The site on DsrE, a bacterial sulfur reduction protein, posed a mixed chemical problem. Its helices presented a nonpolar patch of alanine, glycine, isoleucine and leucine, bordered by an arginine, a histidine and several glutamates. A binder had to cover the patch while accommodating the polar groups around it.

Target sequence: MNESTAICRRILVLARNEPEEAMRVAAGLTIIGHELELVFMHRPLTEDEAESEHAELLELCEIVPKTTVEGMREHFTLLDSQALAALISESERVISL

Starting 63-residue minibinder: SRSERLGPLAIRWFKLEAKEEKDPKKKKTIQDFVKAIQKALKNGDPEIEKLIVAVYNEFNAIQ

In silico complex, binder last:
């Protein structure tokens, strides 16, 4: 079975304390060939964070973030604890920032 | 194709890193990475994905 021309990992980035850094890392890992999921946690993004160049690049990479933060449900799919646990379980690697 | 998407995205990613870099020697190195990817994209280099990975690894090494 000859499927891949490069190493591809399913990677989950949990944006707990550093959401701009998390967006940067997720975009960087995408450009080198990985499949990324990104979850915003702990608090809503500030307007500066949401409108940052890092957020724009994330969108160009076609990463569609999710969140555990109730206040962000209008912008991103809201995950409860069961959905978050499933996403973690499906991931080959998890990075918490 | 994926290669056609990744070149421009990598260029934008590294330009943003260069913009944020305060050390002029590191900044110059990152700008040279951008130039290398731009040249590969212009020339239609079939190994551009390998170049992007190599440059990304070198970027992490200079941090």
């Amino acid at each position: 079975m000859n499927e891949s021309t490069a190493i591809c990992r399913r990677i989950l980035v949990l944006a707990r304390n550093e959401p701009e850094e998390a967006m940067r890392v997720a975009a960087g890992l995408t450009i080198i060939g990985h499949e990324l999921e990104l979850v915003f946690m702990h608090r809503p993004l500030t307007e500066d964070e949401a409108e940052s160049e890092h957020a724009e690049l994330l969108e160009l990479c076609e990463i569609v973030p999710k969140t555990t933060v109730e206040g962000m449900r209008e912008h991103f799919t809201l995950l409860d604890s069961q959905a978050l646990a499933a996403l973690i379980s499906e991931s080959e690697r998890v990075i918490s920032l | 194709s994926r290669s056609e998407r990744l070149g421009p995205l990598a260029i934008r990613w590294f330009k943003l890193e260069a913009k944020e870099e305060k050390d002029p020697k590191k900044k110059k190195t990152i700008q040279d990475f951008v130039k290398a990817i731009q040249k590969a994209l212009k020339n239609g280099d079939p190994e551009i994905e390998k170049l992007i990975v190599a440059v990304y690894n070198e970027f992490n090494a200079i941090q």

All structures, and every gain, loss or neutral effect described here, were computed rather than measured. Each mutant was made from the incumbent, the best binder up to that point.

## E20N and I52A

Binder Glu20, in helix 1, hydrogen-bonded to target His54, while binder Ile52, in helix 3, grazed target Ile31 and Ile32. The double mutant came out behind in the prediction. Asn20 only brushed the histidine, and Ala52 had no stable target contact. Either loss could have been responsible.

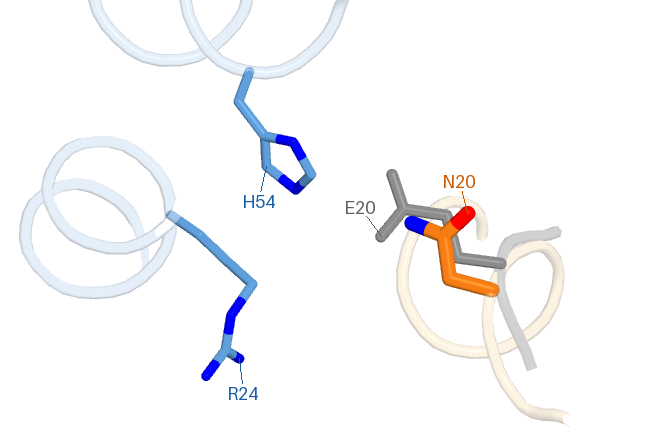
E20N near target Arg24 and His54, with the old side chain gray, the new one orange and target residues blue. These views use one predicted model apiece and draw its polar contacts as dashes; only those that persist from model to model count as bonds in the text.

## L6F

Binder Leu6, early in helix 1, rested on target Ile31. Phenylalanine was predicted to be neutral and was not kept. The ring also reached target Thr30, but that extra coverage apparently offered little.

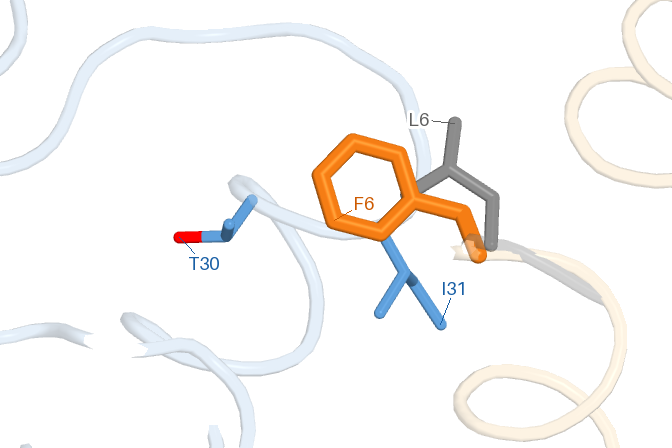
L6F beside target Thr30 and Ile31.

## W13F

Binder Trp13, in helix 1, lay against target Arg24, Ala27, Gly28, Ile31 and Leu57, and hydrogen-bonded to the arginine's backbone. The modelled interface improved with phenylalanine, and this mutant became the incumbent. Phe13 kept those neighbours without the hydrogen bond, while binder Phe14 and Ile52 settled onto target Ile31. The smaller ring may have allowed closer packing in this background.

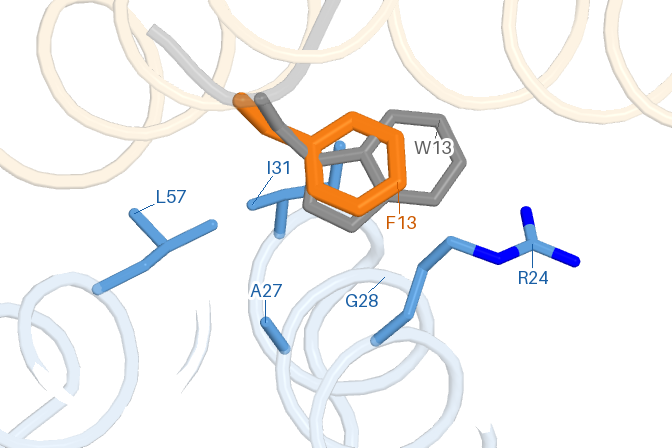
W13F among target Arg24, Ala27, Gly28, Ile31 and Leu57.

## L16I

One turn along, binder Leu16 contacted target Glu53 and His54. Its isomer came out ahead in the prediction and was carried forward with Phe13. Ile16 kept both contacts and added target Leu57, suggesting that branching nearer the backbone better fitted this edge of the nonpolar patch.

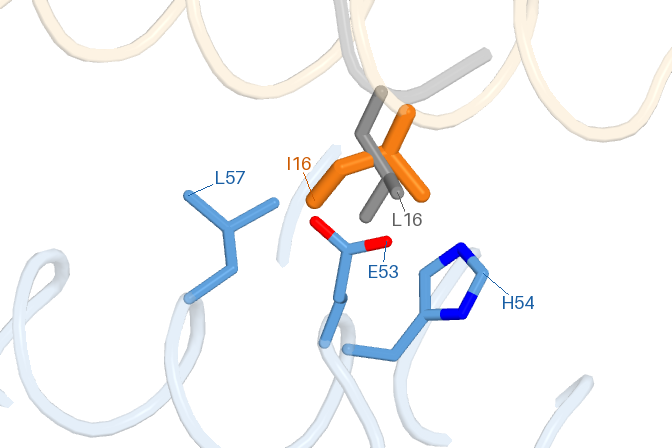
L16I with target Glu53, His54 and Leu57.

## F13W

Binder Phe13 covered target Arg24, Ala27, Gly28, Ile31 and Leu57. Restoring tryptophan, now alongside Ile16, was predicted to be deleterious. The backbone hydrogen bond returned, but binder Phe14 left target Ile31, and binder Glu17 lost a hydrogen bond to target His54. The larger ring seemed to cost its neighbours more than it contributed.

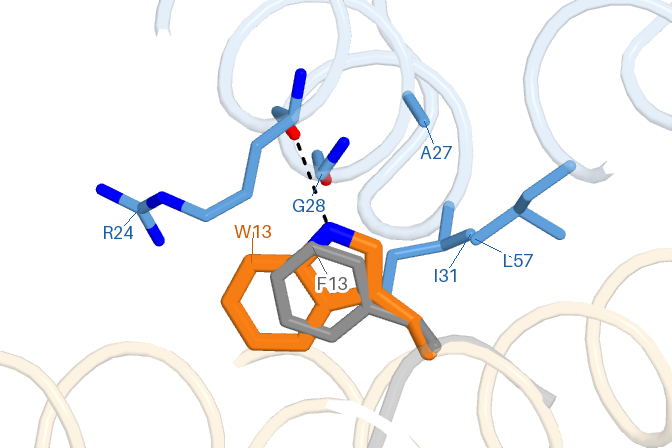
F13W among target Arg24, Ala27, Gly28, Ile31 and Leu57.

## E17W

Binder Glu17, in helix 1, lay against target Arg24 and hydrogen-bonded to target His54. With tryptophan there, the modelled interface deteriorated sharply. The mutant could not be placed reliably, leaving no contacts to interpret. A bulky indole may simply have been hard to accommodate between these polar residues.

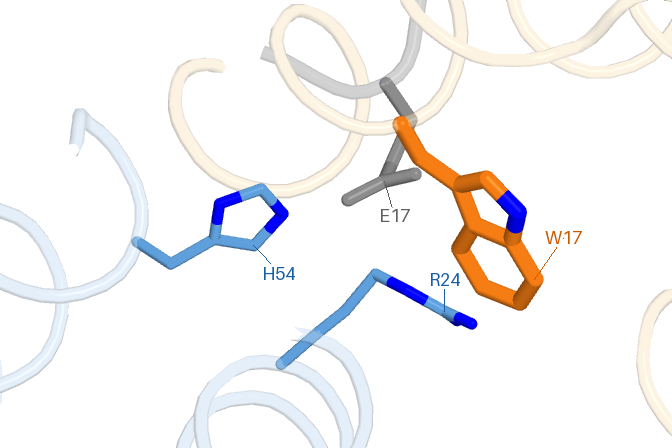
E17W near target Arg24 and His54.

## F13A

This substitution removed the binder ring that spanned the patch from target Arg24 to Leu57. The mutant came out behind in the prediction. Ala13 only skimmed target Ile31 and Leu57, and new contacts elsewhere apparently could not replace the lost nonpolar burial.

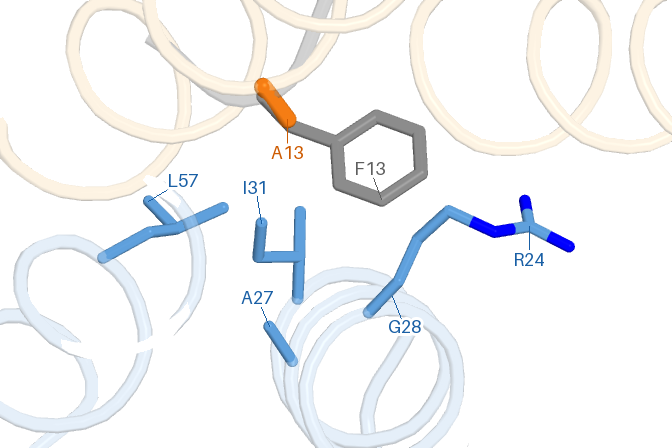
F13A among target Arg24, Ala27, Gly28, Ile31 and Leu57.

## Y56S

Binder Tyr56, in helix 3, covered target Gly28 and Ile32. Serine was predicted to be strongly deleterious. It scarcely reached the isoleucine, and binder Phe13 lost contact with target Ala27. Glycine leaves room on a helix for a broad ring, and serine was probably far too small to fill it.

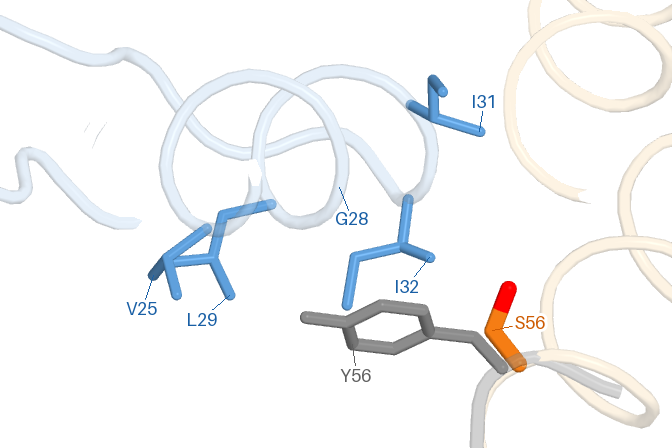
Y56S with target Val25, Gly28, Leu29, Ile31 and Ile32.

## I52V

In the incumbent, binder Ile52 leaned on target Ile31. The modelled interface deteriorated when it was shortened to valine. Val52 made only glancing contact with target Ile31 and Ile32, and binder Leu6 and Ala10 lost their contacts with the former. One carbon may have mattered to the packing of this whole cluster.

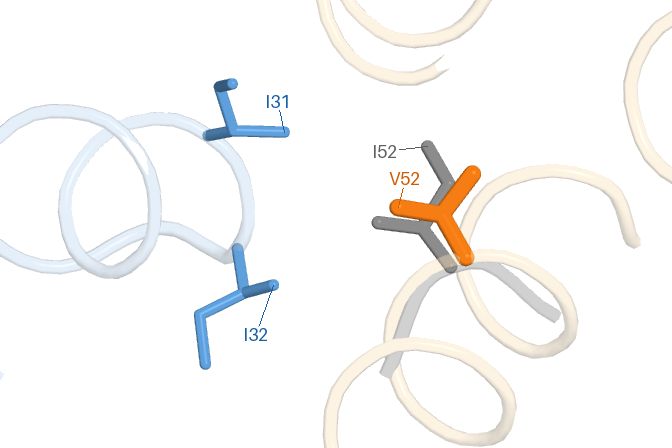
I52V beside target Ile31 and Ile32.

## Y56T

Threonine replaced the binder tyrosine lying over target Gly28 and Ile32. This mutant came out behind in the prediction. Thr56 contacted target Ile31 and Ile32 but no longer reached the glycine. Its methyl group probably preserved some packing that serine could not, without standing in for the ring.

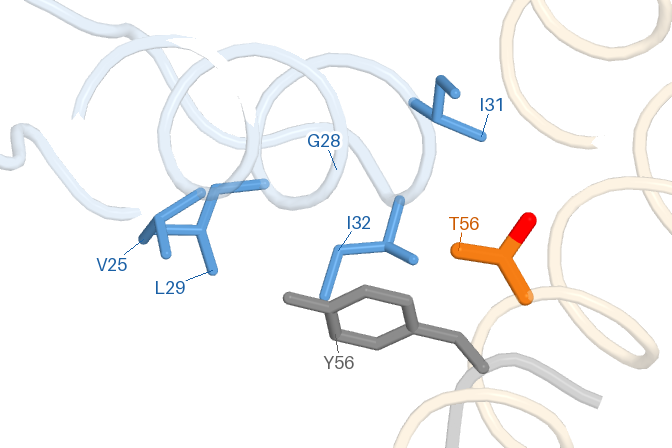
Y56T with target Val25, Gly28, Leu29, Ile31 and Ile32.

## L6I

Binder Leu6, still against target Ile31, was exchanged for isoleucine. The mutant came out level in the prediction, so the incumbent stayed. Ile6 made only marginal contact, while binder Leu9 picked up target Ile31. Together with L6F, this suggested tolerance for different large hydrophobic shapes.

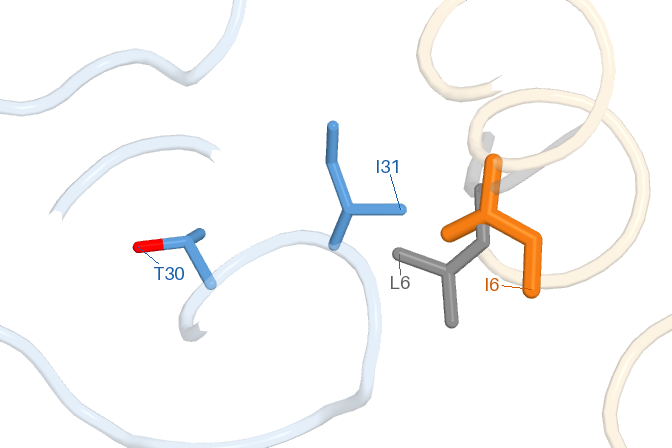
L6I beside target Thr30 and Ile31.

## E17K

This substitution reversed the charge of binder Glu17, which touched target Arg24 and hydrogen-bonded to target His54. It was predicted to be deleterious. Lys17 still lay against the arginine, bringing two positive charges together, and the histidine bond was gone. Both changes probably contributed.

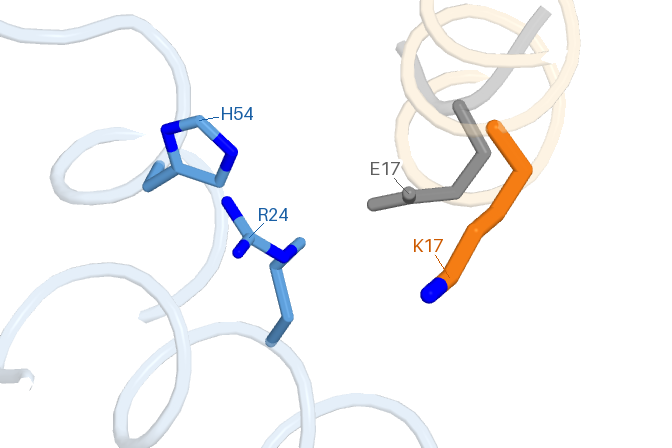
E17K near target Arg24 and His54.

## F13W and E17N

Two binder residues changed together: Phe13, on the nonpolar patch, and Glu17, between target Arg24 and His54. The modelled interface improved, making this the incumbent. Trp13 hydrogen-bonded to the backbone of target Arg24, Asn17 also bonded to that arginine, and binder Glu20 engaged target His54.

F13W alone had fallen behind the same incumbent, so the residue at 17 mattered. The shorter asparagine may have accommodated the indole better, although E17N was never tried alone and might also have helped beside phenylalanine.

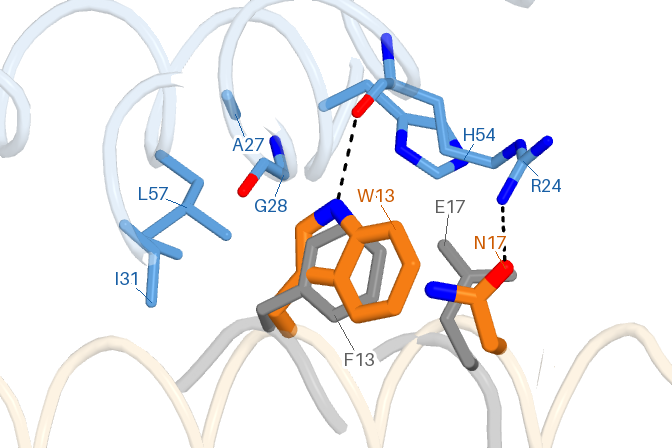
F13W and E17N with target Arg24, Ala27, Gly28, Ile31, His54 and Leu57.

## R12D

Binder Arg12, in helix 1, rested on target Leu57. Aspartate came out behind in the prediction. The short side chain hardly reached the leucine, and its charge was probably ill suited to nearby target Glu56, the arginine's salt-bridge partner in the starting design.

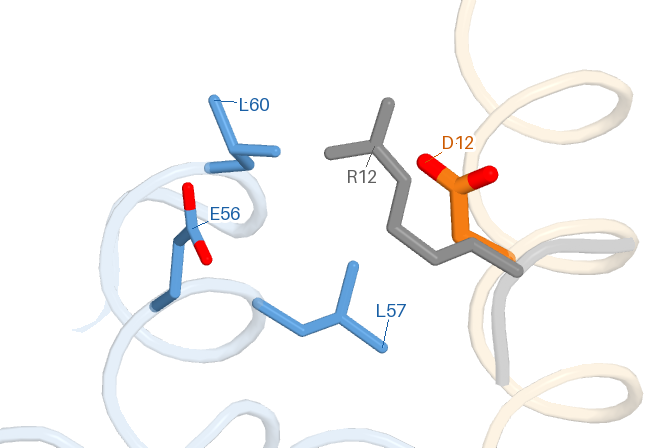
R12D with target Glu56, Leu57 and Leu60.

## A54S

Binder Ala54, in helix 3, had no persistent contact with the target. Serine was predicted to be beneficial and was kept. Ser54 had no such contact either, so the interface contacts did not explain the gain.

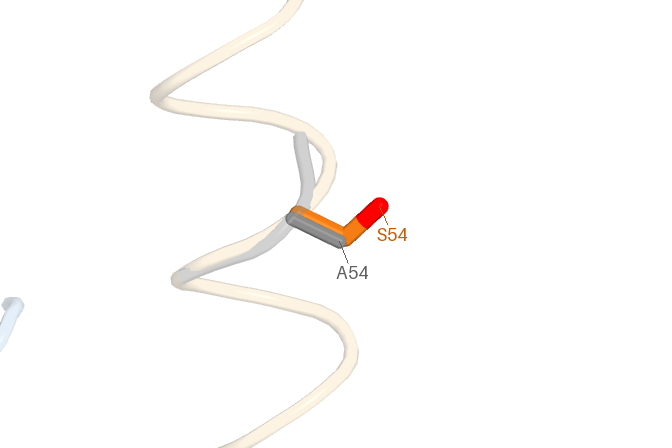
A54S, with no target residue close enough to be drawn.

## R12M and Y56M

Binder Arg12 now touched target Leu57 and formed a salt bridge with target Glu56, while binder Tyr56 covered target Gly28, Leu29 and Ile32. With methionine at both positions, the modelled interface deteriorated greatly. Met12 lay along target Glu56, Leu57 and Leu60 without a salt bridge. Met56 contacted target Ile31 and Ile32, and binder Val53 lost its hold on the latter. Losing the charge pair, the ring or both could have explained the result.

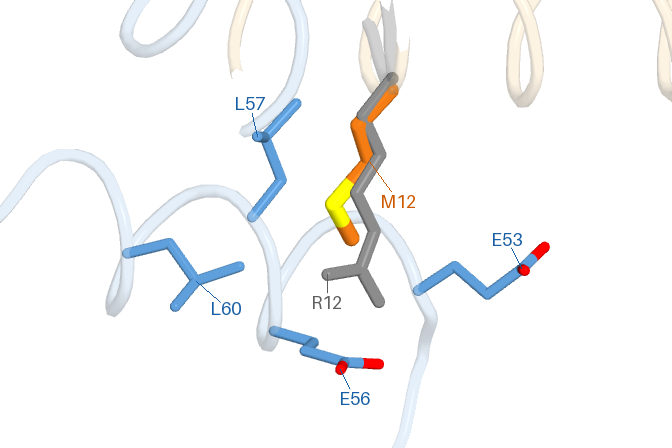
R12M with target Glu53, Glu56, Leu57 and Leu60.

## What the target wants from a binder

The best design was the incumbent left by A54S, which came out far ahead of the start in the prediction. It carried L16I, E17N and A54S, with tryptophan back at position 13.

Final sequence: SRSERLGPLAIRWFKINAKEEKDPKKKKTIQDFVKAIQKALKNGDPEIEKLIVSVYNEFNAIQ

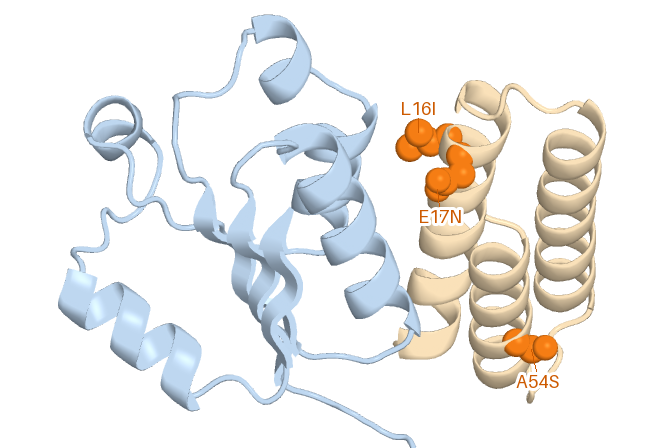
The final complex, with the target pale blue, the binder pale orange and side chains that differ from the start as orange spheres.

The predictions favored two aromatic binder residues over the patch around target Gly28: tyrosine at 56 and a ring at 13. Phenylalanine was preferred with binder Glu17, but the best combination tried was Trp13 with Asn17. Around these rings, binder Leu6, Leu9, Ile16 and Val53 covered the target's isoleucines and leucines. Isoleucine was favored over leucine at 16 and over valine at 52, whereas position 6 was more forgiving.

At the polar border, the favored design paired binder Arg12 and Lys19 with target Glu56 and Glu53, binder Asn17 with target Arg24, and binder Glu20 with target His54, despite the nearby like charge of the target's own Glu20. Serine was preferred at binder position 54 for no evident reason. The predictions argued against small side chains at binder positions 13 and 56, lysine or tryptophan at 17, and aspartate at 12.